# Binding a nonpolar patch with a polar rim

A binder to a surface made largely of loops has a mixed chemical problem to solve. It must cover exposed nonpolar side chains while leaving backbone groups and nearby charges with partners, either its own atoms or water. The target here, a putative glyoxylase family protein (lactoylglutathione lyase) from Lactobacillales, poses this problem to a 77-residue minibinder.

Target sequence: MAIAIEHIGVWVKDLENMKTFYQTYFKATASEKYHNPRTGFSSYFLSFEDGARLELCHRPDIVAGDKDTFGFTHLAMAVGNEADVDAFAQRFEADGYPIQSGPRTTGDGYYEAVVFDPEGNQLELTTHLKP

Starting binder: SEELLEEFKKNPEVNYGGGGRVFYVPPRVLDMSDEEFKKYLKKRRKNLKPFLPEFVKEYLKAAEKARELYLKLKAEQ

The predicted pose of the binder on its target:
Amino acid sequence: MAIAIEHIGVWVKDLENMKTFYQTYFKATASEKYHNPRTGFSSYFLSFEDGARLELCHRPDIVAGDKDTFGFTHLAMAVGNEADVDAFAQRFEADGYPIQSGPRTTGDGYYEAVVFDPEGNQLELTTHLKP
Amino acid sequence: SEELLEEFKKNPEVNYGGGGRVFYVPPRVLDMSDEEFKKYLKKRRKNLKPFLPEFVKEYLKAAEKARELYLKLKAEQ
Repeated sequence: MAIAIEHIGVWVKDLENMKTFYQTYFKATASEKYHNPRTGFSSYFLSFEDGARLELCHRPDIVAGDKDTFGFTHLAMAVGNEADVDAFAQRFEADGYPIQSGPRTTGDGYYEAVVFDPEGNQLELTTHLKP
Repeated sequence: SEELLEEFKKNPEVNYGGGGRVFYVPPRVLDMSDEEFKKYLKKRRKNLKPFLPEFVKEYLKAAEKARELYLKLKAEQ
């Protein structure tokens, strides 16, 4: 009965595009779409091979945030071993997608690359589990 | 700023373009001719169709600024 993160929610501007991105690059499995006609809220739950789910949330009246605000900063995705991190980064580069940094070993010993999703959120691509 | 110029010289794998985000721009892109670089930006704009237009604009501006800075430093040698 351990406490765990069951899912993380994120406001998105383009719900279908964001779903497709995570399905294409991260093997996400999407739930049926939820829609509340009273509020206009829609969502998908994305499941991955393991771990917490990602909830993509949209409502017509959400507004784009500006730059750095208080709150969550990034999502870390365990993608395999170091070779898998390298392969993901190479795939992003081959597709012409920007990379923030890496692959490299961080000062605290994690092997990672940092990329972006289509809406500019930081995604850390790292190995499974801790050193 | 002048601090950013020195940091770029010391760590070419981490380039600053301005704005809020940091983008890696490979040295091979920084060394492109003007014509090659224009083609590179045009290709990246096509590849980045799935991305939000404002994010794409931010990235392309960062690449332009990084290259401008790189060429300035190179010319000063």

All structures and outcomes below are computed predictions of binding, with nothing measured in the laboratory. Each round edits the parent, the best design so far, and edits carry forward only when the variant scores above it.

## The strand and helix around target P98 and F116

In the starting model, binder F23 on strand 2 and F55 on helix 4 both rest against target P98 and F116.

Round 1 makes F23H and F55L, and predicted affinity falls. H23 only grazes target P98 and I99, while L55 trades target P98, F116 and G120 for E119. Poorer cover of the nonpolar patch is a likely cause, though neither edit can be blamed alone.

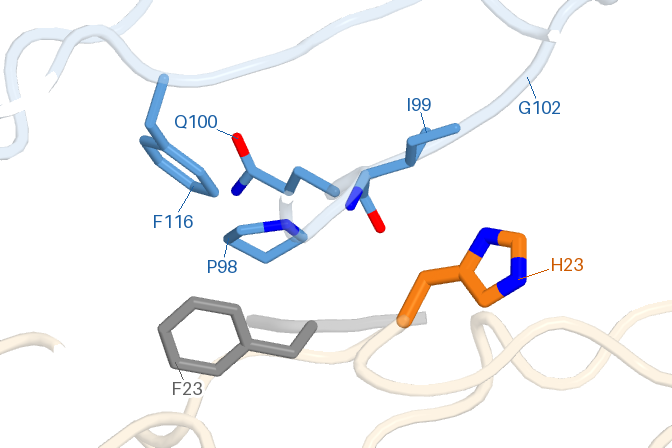
F23H beside target P98, I99 and F116, with the old side chain gray, the new one orange and target residues blue. Each close-up shows one of several predicted models, with close polar atoms joined by dashes; some don't hold up in repeat predictions, and the text doesn't count them.

Round 2, R21K with F23Y, scores below the parent. Binder R21, in a loop, lies against target F116 and G120 and hydrogen bonds to the G120 backbone. Lysine gives this up and sits by target K67, where like charges may repel. Y23 keeps target F116 but loses P98.

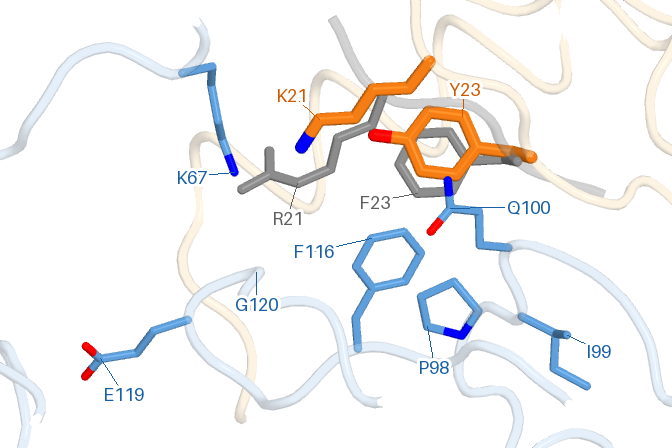
R21K and F23Y with target K67, P98, F116 and G120.

Round 3 pairs F23L with R44L, and computed binding goes down sharply. In the parent, F23 covers the patch and R44, on helix 3, touches target G96. The variant cannot be placed reliably on the target, so there are no new contacts to interpret.

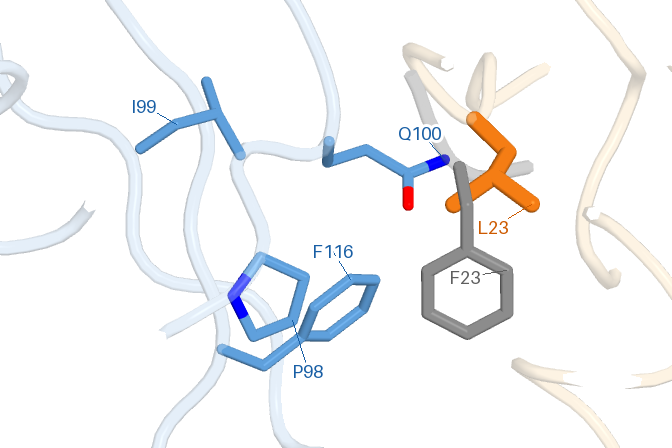
F23L with target P98, I99, Q100 and F116.

In round 4, Y24E with F55M is predicted to be very damaging. Binder Y24 ties strand 2 to target I99 through backbone hydrogen bonding, which glutamate could in principle preserve, while methionine replaces a ring on the patch with a flexible chain. No dependable complex emerges to show which change matters.

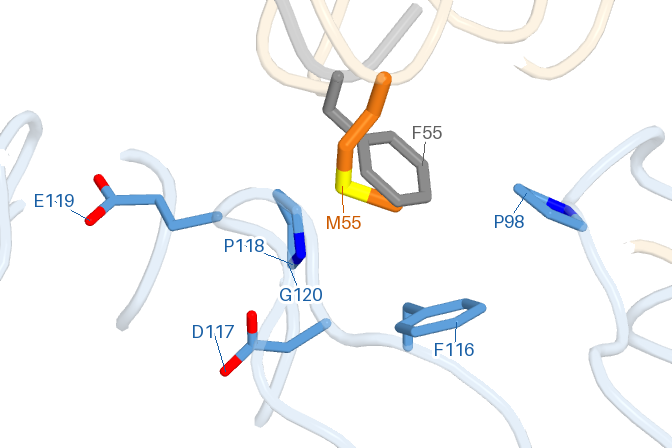
F55M with target P98, F116 and G120.

Round 5 introduces F23Q and F51Y, and predicted affinity falls steeply. Y51, in a binder loop, keeps the old contacts with target Y97, F116, D117 and P118, reaches P98 and hydrogen bonds to the F116 backbone. Polar Q23, however, leaves the patch and merely brushes target I99 and Q100. That loss may outweigh the added contacts.

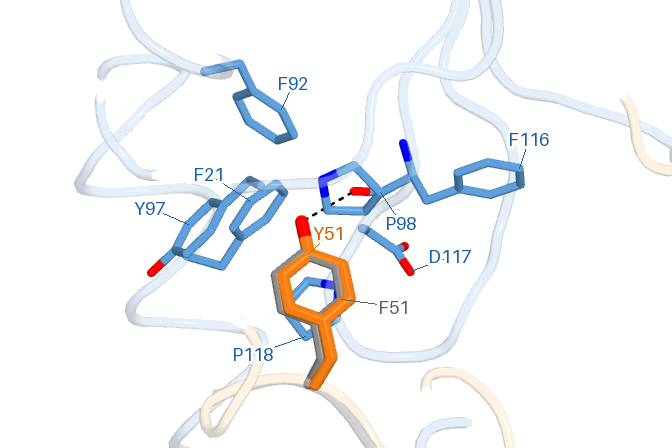
F51Y with target Y97, P98, F116, D117 and P118.

Round 6, F23M with N47D, is predicted to bind much worse. M23 holds target F116 but not P98. On helix 3, D47 keeps target G96 but loses D95, perhaps because the carboxylates repel. Binder R21 also loses its packing against target G120, and new backbone hydrogen bonds to target Q100 do not compensate.

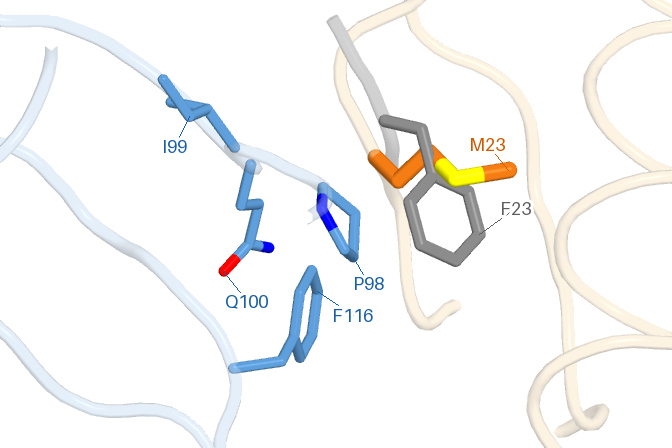
F23M with target P98, I99, Q100 and F116.

## The loop over target P118, and helix 1

Round 7 makes E13G and F51W, and predicted affinity rises. Binder loop position 13 has no steady target contact before or after. W51 keeps target Y97, F116, D117 and P118 and extends to P98. The larger indole ring plausibly buries more nonpolar surface, although a contribution from glycine cannot be excluded. Both edits carry forward.

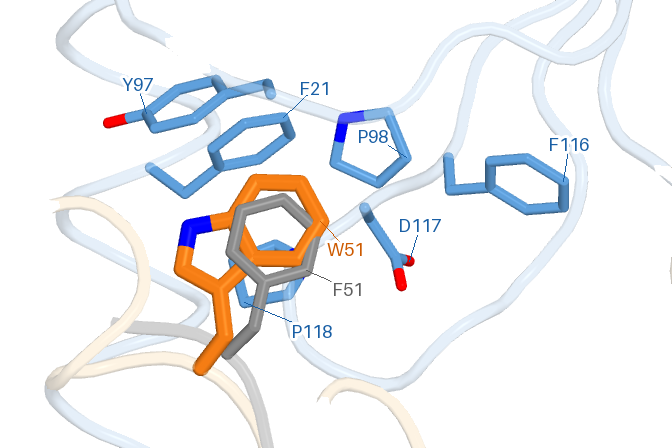
F51W with target Y97, P98, F116, D117 and P118.

Round 8, N47Q with P50I, scores far below the new parent. There, binder N47 lightly touches target D95, G96 and Y97, and the backbone of binder P50 hydrogen bonds to target N17. Replacing proline might loosen the loop bearing W51, but without a trustworthy model of the bound variant this is conjecture.

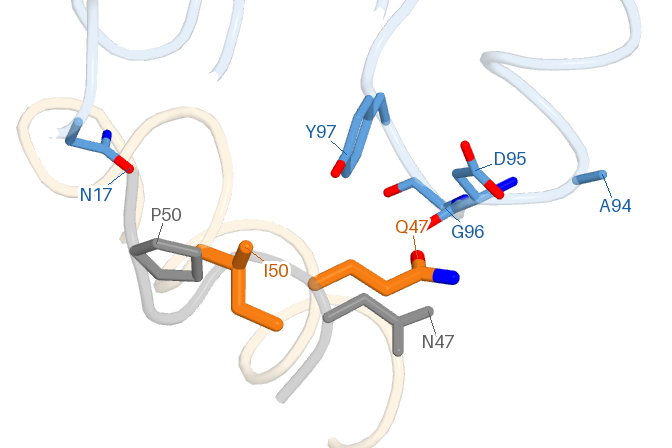
N47Q and P50I laid onto the parent's pose, with target N17, D95, G96 and Y97.

With L5M and P50H in round 9, computed binding goes up. L5, on binder helix 1, has no steady target contact, whereas M5 settles against target D86, A89, Q90 and P103. Methionine's longer, flexible chain may let it reach this second patch. H50 retains the backbone hydrogen bond to target N17, so proline is not required. This variant becomes the parent.

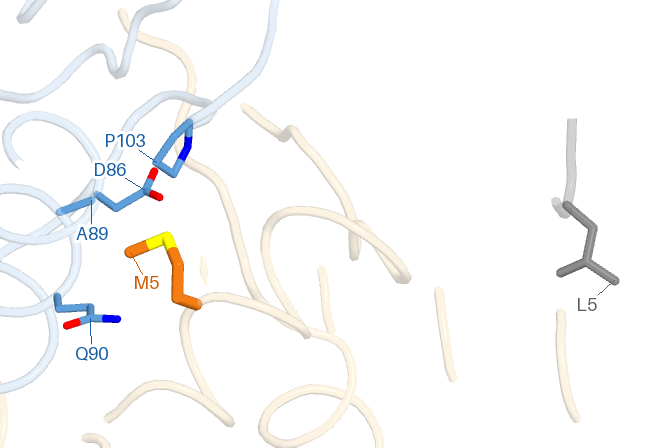
L5M, with the old binder laid onto the new pose, beside target D86, A89, Q90 and P103.

## Helix 4 and its neighbours

Round 10 combines M5L and F55R, and predicted affinity drops a long way. The edits remove methionine from the second patch and put a charge where a ring meets target P98 and F116. Either could be costly, but the variant's placement is too uncertain to tell.

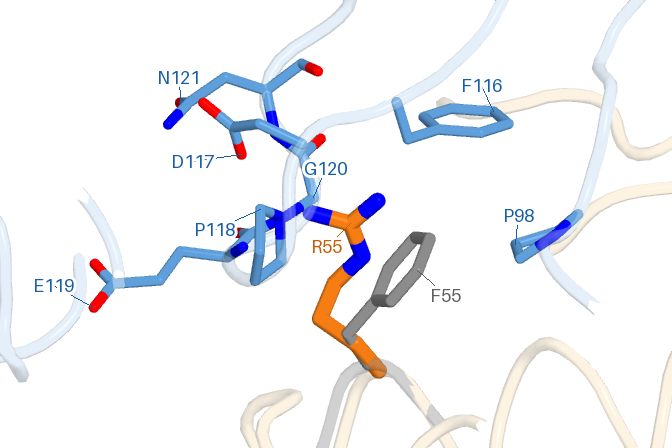
F55R laid onto the parent's pose, with target P98, F116, E119 and G120.

Round 11, N15L with F55L, is predicted to bind worse. On binder strand 1, position 15 loses a faint contact with target Q100. L55 keeps target G120 but no longer reaches P98 or F116, and binder N47 slips away from target D95 and G96. Any of these losses could contribute.

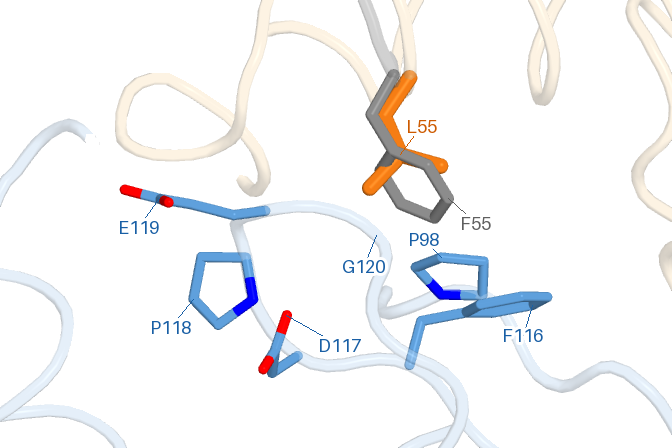
F55L with target P98, F116 and G120.

Round 12 makes Y16F and Y59F, which are predicted to be tolerated, with no clear gain. Binder position 16, on strand 1, stays clear of the target, and F59 on helix 4 meets target P98 as tyrosine does. Neither hydroxyl seems necessary. The parent's salt bridge from R44 to target E93 disappears at no evident cost.

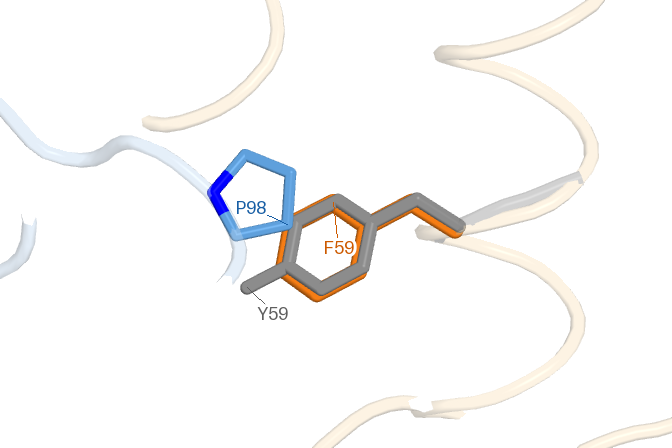
Y59F beside target P98.

In round 13, Y59F with L73F scores about level with the parent, which is again kept. F59 still touches target P98, and the same salt bridge is lost. Binder position 73, further along helix 4, makes no lasting target contact with either side chain.

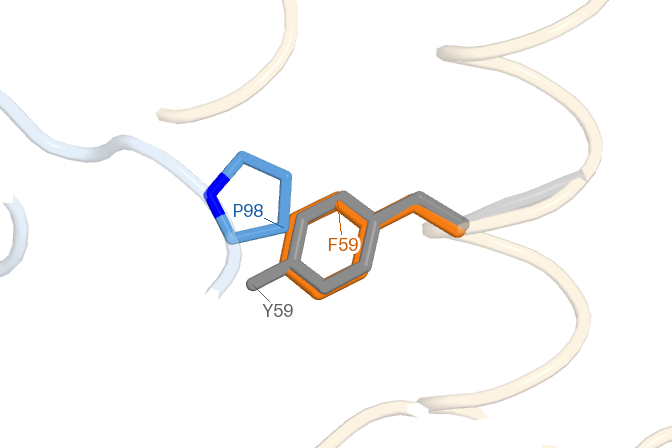
Y59F with target P98.

Round 14 pairs H50N with F55L, and computed binding is essentially unchanged. N50 preserves the backbone hydrogen bond to target N17, while L55 again contacts only target G120. Leucine can therefore be tolerated here: either N15L accounts for much of the fall in round 11, or H50N offsets a cost. The parent stays.

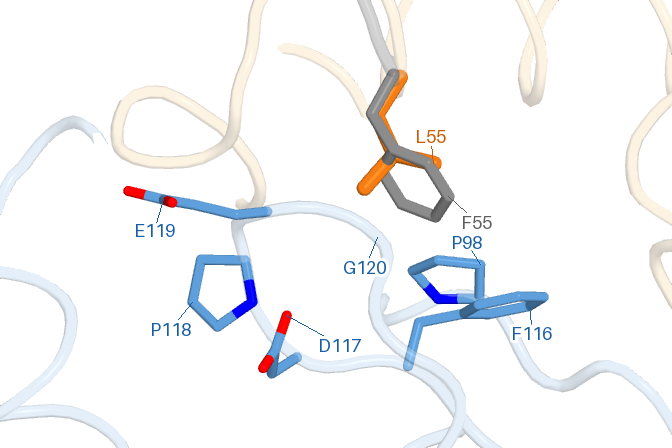
F55L beside target P98, F116, E119 and G120.

## The loops flanking target F116

Round 15, R21H with R44Y, is predicted to be strongly damaging. H21 keeps target F116 and the hydrogen bond to G120, but now leans on K67 instead of G120. Y44 keeps target G96 and loses the salt bridge to E93. Since that bridge vanishes harmlessly in rounds 12 and 13, the contacts do not readily explain so large a fall.

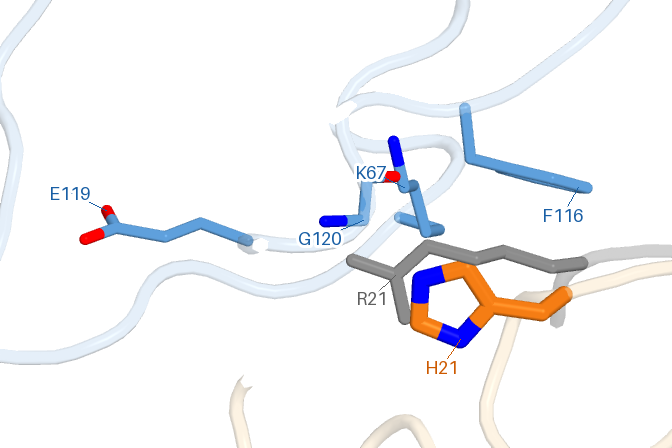
R21H with target K67, F116, E119 and G120.

Round 16 makes R21N and W51I, and the variant scores far below the parent. N21 touches target F116 but loses G120, hydrogen bond included. I51 retains only target Y97 and P118, and binder N47 loses target D95 and G96. Both new side chains are probably too short to span what the old ones cover.

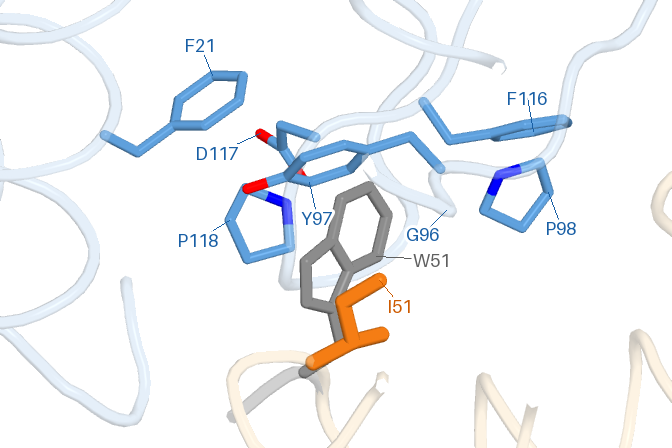
W51I with target Y97, P98, F116, D117 and P118.

With M5L and W51F in round 17, predicted affinity falls. L5 leaves the second patch, and F51 keeps target Y97, D117 and P118 but loses P98 and F116. Because binder G13 and H50 remain, this supports the value of M5 and W51 as a pair, without dividing the credit.

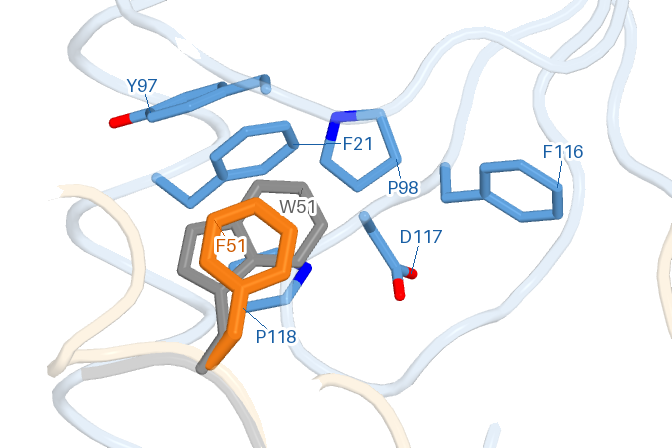
W51F with target Y97, P98, F116, D117 and P118.

## The whole interface

The best design comes from round 9. It carries L5M, E13G, P50H and F51W, and is predicted to bind far better than the start, with a confidently modelled interface.

Final binder: SEELMEEFKKNPGVNYGGGGRVFYVPPRVLDMSDEEFKKYLKKRRKNLKHWLPEFVKEYLKAAEKARELYLKLKAEQ

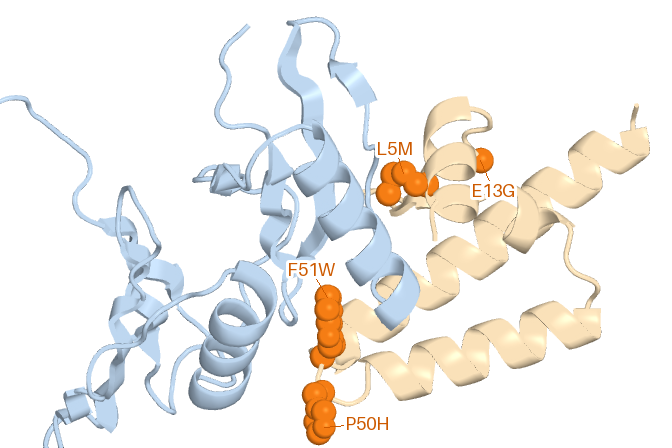
The final complex, with the target pale blue, the binder pale orange and side chains that differ from the start as orange spheres.

The predictions favor aromatic cover for target P98 and F116: phenylalanine at binder position 23, tryptophan at 51 and, less strictly, phenylalanine at 55, with tyrosine or phenylalanine at 59. They also favor methionine at binder position 5, reaching the patch around target A89 and P103, and arginine at 21, reaching the backbone of target G120. The backbones of binder residues 24, 50 and 52 secure the rim with hydrogen bonds to target I99 and Q100, N17 and P118 respectively, and position 50 accepts several side chains.

Because edits come in pairs, the warnings are provisional. The predictions argue against replacing binder F23 or R21, shrinking position 51, placing a positive charge at 55, or setting an acid at 47 beside target D95.